# Shaping an antibody against a GntR family regulator

A histidine on a helix of the target, a GntR family transcriptional regulator from Pseudomonadota, meets a cluster of antibody side chains. The binder is an Fv with a heavy chain (HC) and a light chain (LC), each numbered sequentially. All structures and binding effects here are computed, not measured in a laboratory.

Target sequence: MKPDTALFAIHDVSDFPIVRFRPETAVTGYAPLWENDMDALLRHGVPFVMLFEAERSDEAHVDRKRRGLWLKHNKMALAAICRGLVSVEADAQERARLQAMAAGAMKAFGIVQEVAATREEADALMVWLLGSGRMARPRAAAE

Starting binder: VH: EVQLQESGPSLVKPSQTLSLTCSVTGDSIGDRSISWIRKFPGNKLEYMGYITYDDKTNYHPSLKSRISITRDTSKNQHYLQLSSVTTEDTATYYCANLPMYYWGEGTLVTVSA VL: DIVLTQSPATLSVTPGDSVSLSCRASQSIDDFLHWYQQKSHESPRLLIKYTSTLDSGIPSRFSGSGSGTDFTLSINSVETEDFGMYFCQQTKSAPLTFGGGTKLEIK

Here is the predicted structure of the unmutated complex.
């Protein structure tokens, strides 16, 4: 069962349990709206995977700080329902950078982070993270 | 509109195993993380432990030798087993989401000879 | 275990009064302190998370404050539906623990 889409300003939940971050909505000052979305996901309580198709690289400092506090507070709660984060990044250099950051984030928050070269690879990873096929972990595309 | 409901026997004899079921309704896709909490006579609450959607468990240290929390996602059910009960285990038992936004109604379990 | 001590054990008030309920932690829990309400024959309901953030749908007459070891739940102009038990809970350290509760009753 998907959550009430009217509660979401930053994320697209129409394909729940895939929750897609919508980078076009993440303008300066967006963190309060982002928090409301995340709180709605926690309240819904159904496990999900989060998809990032285009990572913002220039988030405002005020938003980054506010999201960081929310993540610090909700570390345990988020780990209990977020099965993983999947980013799509076609550029091999940037993909390697994101992969290097993923290990630190896993240690800090207990949430799997995967980076895919294509949306098709990301879809396979999300199916795997959701456990619906009980498949072996999909192989990353050649770099 | 998620609803949680505890079920199981209301009376258990000392030394037996207490077995309770938490049923989740209003949500057909299943794999929730669930906590168990109990409220003793006198209104003391104790967080007993939890199981995550990926079967990771965390138990209160005082209960670790006697407690088992398990789940069956095909039935939208979670289970609590507490072995070797004594009268001190008499309490109202609740299941709750993790995070604890939704609580079941609670079921009173009396441990008496 | 982190012990949470709530006071007073019972608070008798008339509707319309403003009240404060205390929760004291045995060691610093930063702001990882939450408040629950439990009315007779009902399950606990989350009121305030992380010391001062009202949960969705909770009336603005409820507020929370404090940090470290000393925390307060305030109710401005108590309404008849507010009578019941109030529990604090910490999530800083396992095992997660609750306070012993404060009963808010009609005078």

That histidine is H73. The site also includes helical residues D39, L42, R43, H44, N74, M76, A77, A80 and I81, and loop residues G45, P47, C82 and R83. Binder residues always carry HC or LC, and unprefixed residues are the target's. Each variant is compared with the working design, the best so far.

## 1. HC 101 and LC 50

HC Y101 in CDR-H3 packs against L42 and R43. LC Y50 in CDR-L2 hydrogen-bonds to the H73 backbone and contacts H73 and N74. Does substituting Y to T at HC position 101 and Y to Q at LC position 50 affect binding?

It seems to: predicted binding weakens sharply, and no reliable complex emerges. Losing both broad aromatic surfaces may be responsible, though their shares cannot be separated.

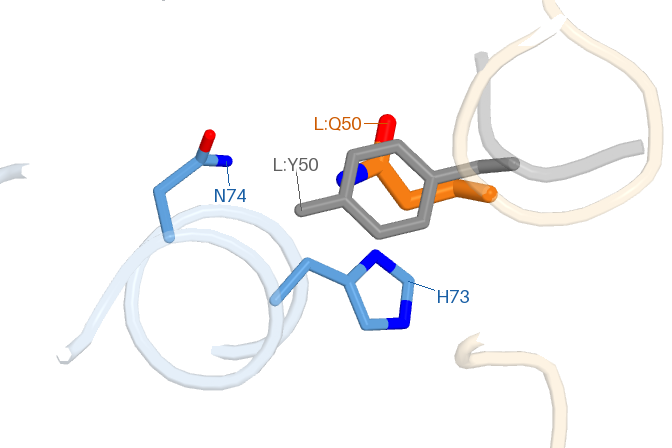
Y to Q at LC position 50 near H73 and N74, with the old side chain gray, the new one orange and target residues blue. Here and below, any dashes link polar atoms that lie close in one sampled model; only those that persist from model to model count as bonds in the text.

## 2. HC 31 and 32

In CDR-H1, HC D31 forms a salt bridge with R83, while HC R32 hydrogen-bonds to the H44 and G45 backbone. Is D to Y at position 31, with V replacing R at position 32, a neutral change?

No, it is predicted to be highly detrimental, leaving the binder's placement uncertain. Tyrosine lacks the negative charge and valine's side chain cannot donate hydrogen bonds, so either loss could matter.

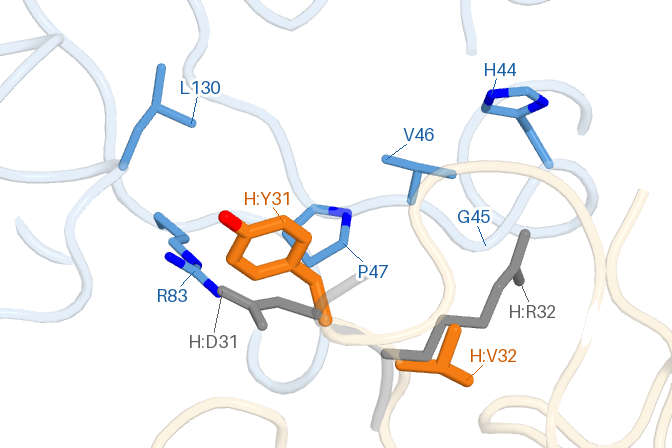
D to Y at HC position 31 and R to V at HC position 32, near H44, G45 and R83.

## 3. HC 29 and LC 56

HC I29 in CDR-H1 grazes M1, and LC S56 in CDR-L2 grazes R43. Would I to L at HC position 29 and S to P at LC position 56 make a stronger or weaker candidate?

Neither; the prediction is about equivalent. HC L29 brushes V46 and LC P56 rests against R43. Elsewhere, HC D55 gains a salt bridge with R134 and HC Y53 loses touch with I81. These peripheral positions seem tolerant, but the substitutions are not kept.

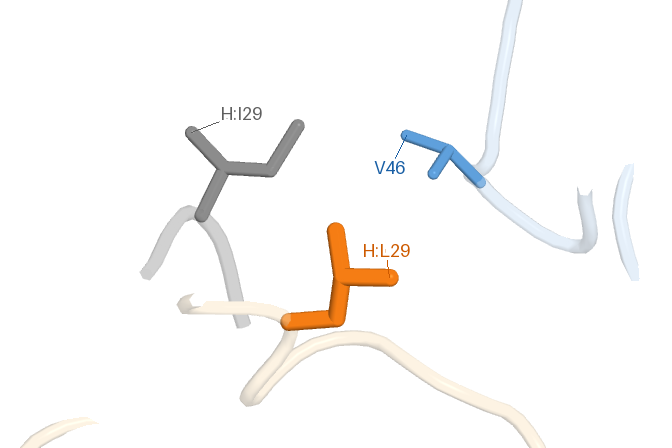
I to L at HC position 29 beside V46, with the old binder laid onto the new pose.

## 4. LC 50 and 55

LC Y50 lies against H73 and N74, and LC D55, also in CDR-L2, pairs with R43. Will the target be bound less tightly after Y to H at position 50 and D to T at position 55?

Yes, much less tightly, according to the prediction, which finds no dependable pose. Shrinking the ring while removing the charge facing R43 plausibly weakens the hold on both helices.

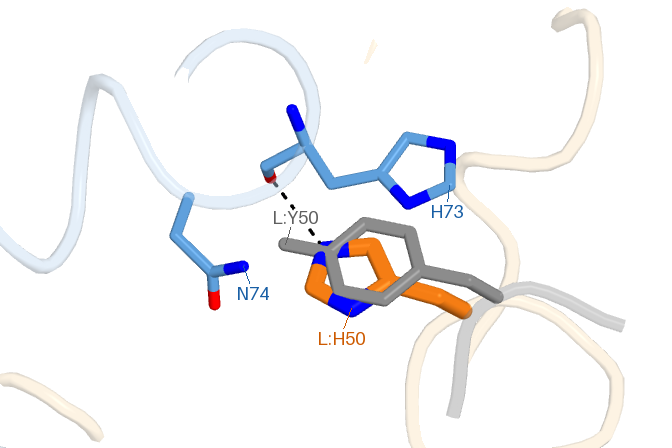
Y to H at LC position 50, beside H73 and N74.

## 5. LC 31 and 50

LC D31 in CDR-L1 and LC Y50 both hydrogen-bond to H73 and pack against it. How would binding shift with D to S at position 31 and Y to I at position 50?

It would likely weaken greatly, and the modelled binder has no clear position. Serine is shorter and uncharged, and isoleucine lacks both ring and hydroxyl, so the grip on H73 may loosen from both sides.

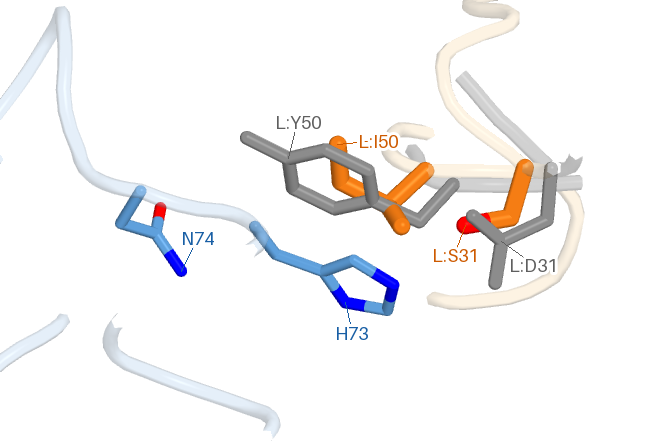
D to S at LC position 31 and Y to I at LC position 50 near H73 and N74, overlaid on the earlier pose.

## 6. HC 98 and LC 55

HC L98 in CDR-H3 contacts A80, and LC D55 forms a salt bridge with R43. Does L to F at HC position 98, with D to E at LC position 55, affect binding?

It seems to: predicted binding improves. HC F98 reaches M76 as well as A80, LC E55 preserves the salt bridge, and HC P99 trades L42 for M76. Fuller coverage of this nonpolar helix face is a likely reason, although neither substitution is tested alone. Both enter the working design.

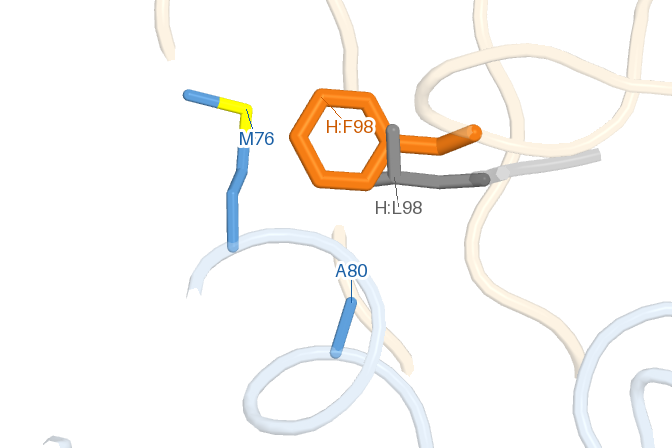
L to F at HC position 98, beside M76 and A80.

## 7. HC 53 and LC 93

HC Y53 in CDR-H2 packs among P47, A80, I81 and R83, while LC S93 in CDR-L3 has no lasting target contact. Are Y to F at HC position 53 and S to T at LC position 93 neutral together?

Yes, they are predicted to be neutral. HC F53 keeps those neighbors and adds C82, while LC T93 stays off the target. The tyrosine hydroxyl appears dispensable. The working design is unchanged.

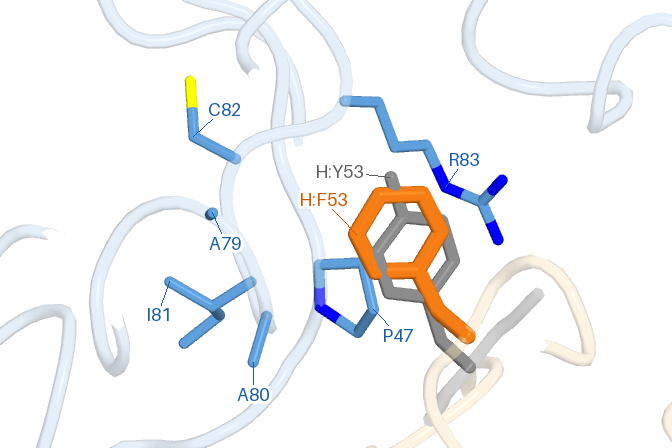
Y to F at HC position 53, among P47, A80, I81, C82 and R83.

## 8. HC 32 and LC 32

HC R32 hydrogen-bonds to the H44 and G45 backbone, and LC F32 in CDR-L1 leans on H73. Would R to P at HC position 32 and F to Y at LC position 32 make a stronger or weaker candidate?

Far weaker, it seems, with no trustworthy predicted complex. Proline cannot supply arginine's hydrogen bonds and may distort the loop, though the added LC hydroxyl could also contribute.

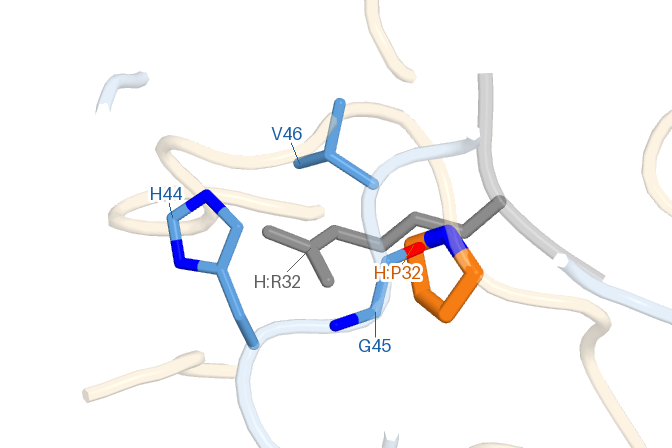
R to P at HC position 32 near H44, G45 and V46, overlaid on the earlier pose.

## 9. HC 53 and LC 53

HC Y53 sits among P47, A80, I81 and R83, whereas LC T53 in CDR-L2 makes no consistent contact. Will the target be bound less tightly after Y to F at HC position 53 and T to K at LC position 53?

No, about equally tightly in the prediction. HC F53 again adds C82, LC K53 forms a salt bridge with E35, and HC D27 meets M1. Exposed salt bridges often gain little over contact with water, which may apply here. Neither substitution is kept.

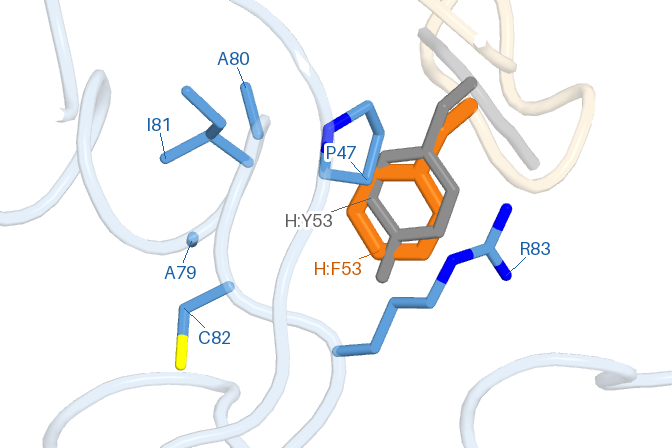
Y to F at HC position 53, with P47, A80, I81, C82 and R83 around it.

## 10. HC 31 and 53

In the working design, HC D31 only brushes P47, while HC Y53 spans P47, A80, I81 and R83. How would binding shift with D to E at position 31 and Y to N at position 53?

It is expected to weaken greatly. Both new residues contact P47, and HC N53 hydrogen-bonds to the A80 backbone but loses I81 and R83. LC Y50 also loses a hydrogen bond to N74. A small polar side chain probably replaces the ring poorly, though HC E31 may share responsibility.

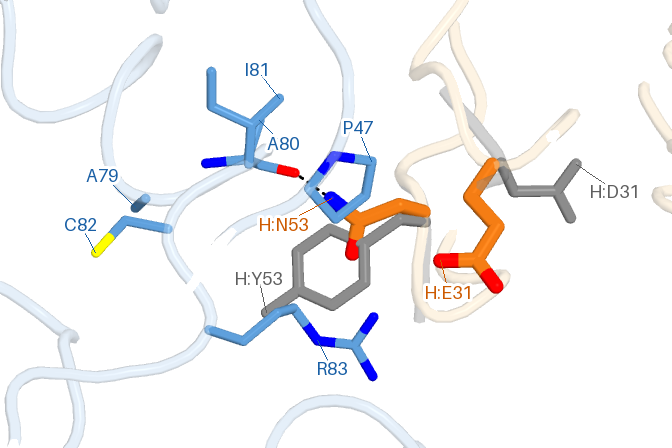
D to E at HC position 31 and Y to N at HC position 53, near P47, A80, I81 and R83.

## 11. HC 26 and 53

HC G26 in CDR-H1 has no stable target contact, and HC Y53 occupies the patch between P47 and R83. Does G to D at position 26, with Y to I at position 53, affect binding?

It seems to: predicted binding weakens sharply. HC I53 touches the same residues as the tyrosine and HC D26 stays clear, so the contacts do not explain this. A branched side chain may fit less well than a flat ring, or losing glycine may strain the loop.

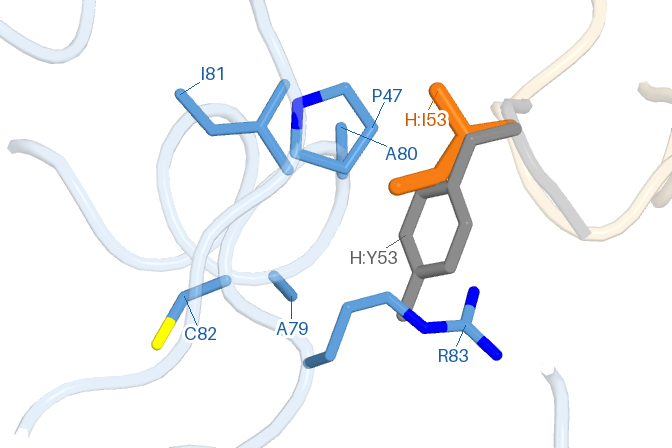
Y to I at HC position 53, among P47, A80, I81 and R83.

## 12. LC 91 and 96

LC T91 and LC L96, both in CDR-L3, only skim M76. Is T to S at position 91, with L to W at position 96, a neutral change?

No, it is predicted to be beneficial. LC S91 withdraws, while LC W96 and HC Y50 pack against M76 and HC F98 gains A77. HC P99 leaves M76, and hydrogen bonds from HC R32 to G45 and LC Y50 to N74 disappear. Aromatic rings suit methionine and may outweigh those losses, with serine perhaps making room. Both substitutions join the working design.

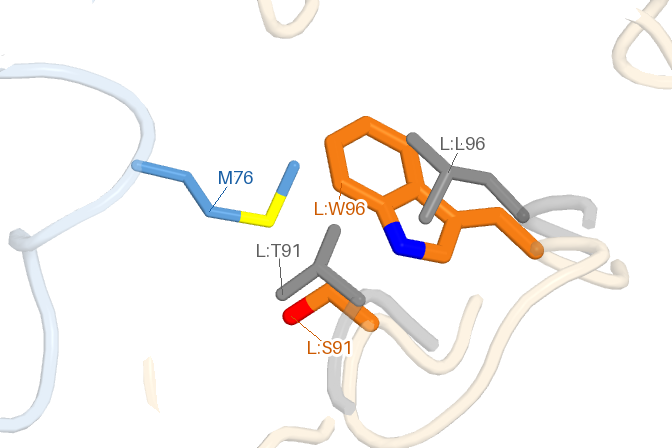
T to S at LC position 91 and L to W at LC position 96, beside M76.

## 13. HC 27 and 33

In CDR-H1, HC D27 lightly touches M1 and HC S33 hydrogen-bonds to the A80 backbone. Would D to L at position 27 and S to R at position 33 make a stronger or weaker candidate?

Much weaker, it seems, and the computed pose is unreliable. Arginine may be too bulky where serine closely approaches the helix, but the leucine's effect is unknown.

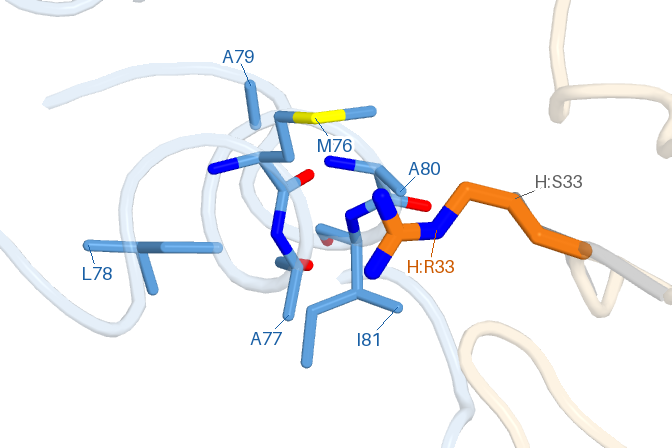
S to R at HC position 33 near M76, A77 and A80, overlaid on the earlier pose.

## 14. LC 31 and 50

LC D31 and LC Y50 hydrogen-bond to H73 and press against it, with the tyrosine also reaching N74. Will the target be bound less tightly after D to N at position 31 and Y to H at position 50?

Yes, far less tightly in the prediction. LC H50 retains its backbone hydrogen bond and packing with H73 but loses N74, while LC N31 scarcely reaches H73. Even similar side chains apparently cannot reproduce the original pair's fit.

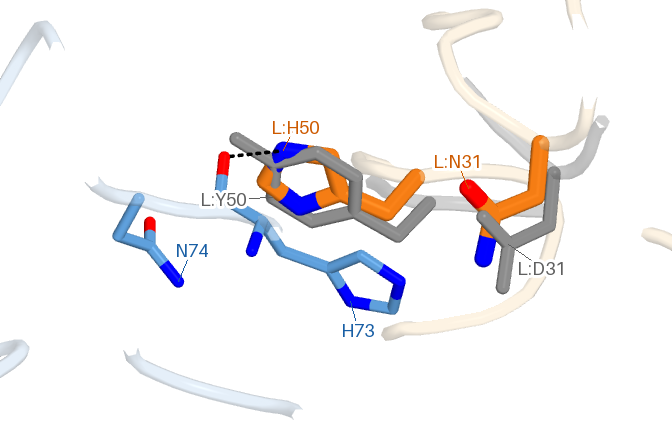
D to N at LC position 31 and Y to H at LC position 50, beside H73 and N74.

## What the target wants from a binder

The best design is variant 12, carrying HC F98, LC E55, LC S91 and LC W96. Its interface is confidently modelled, and its predicted binding is far better than the starting design's.

Final binder: VH: EVQLQESGPSLVKPSQTLSLTCSVTGDSIGDRSISWIRKFPGNKLEYMGYITYDDKTNYHPSLKSRISITRDTSKNQHYLQLSSVTTEDTATYYCANFPMYYWGEGTLVTVSA VL: DIVLTQSPATLSVTPGDSVSLSCRASQSIDDFLHWYQQKSHESPRLLIKYTSTLESGIPSRFSGSGSGTDFTLSINSVETEDFGMYFCQQSKSAPWTFGGGTKLEIK

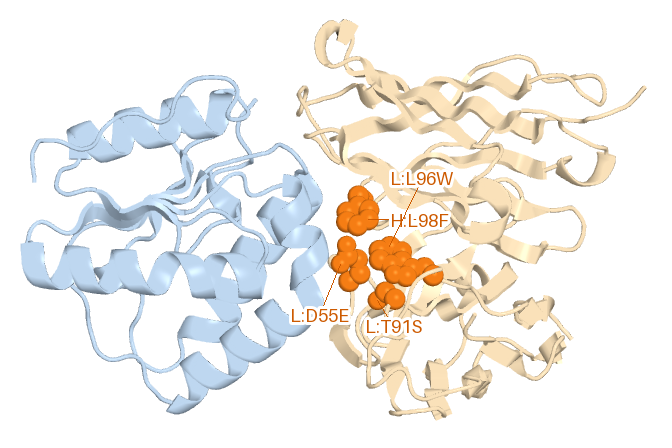
The whole final complex, with the target pale blue, the binder pale orange and side chains differing from the start as orange spheres.

The predictions favor aromatic packing around M76, A77 and A80, supplied by HC F98, HC Y50 and LC W96. They also favor a ring, Y or F, at HC position 53 against P47, A80, I81 and R83, and the original LC D31, LC F32 and LC Y50 around H73.

The preferred design keeps opposite charges paired: LC E55 with R43, LC K49 with D39 and HC D31 with R83. HC R32 and the small HC S33 hydrogen-bond to the target backbone, while HC Y101 covers L42 and R43.

The predictions argue against shrinking the interface tyrosines, replacing HC R32 with V or P, putting bulk at HC position 33 or removing the acids facing the target. Extra contacts at the rim bring no clear predicted gain. Because every substitution comes with a partner, these preferences for individual positions remain inferences.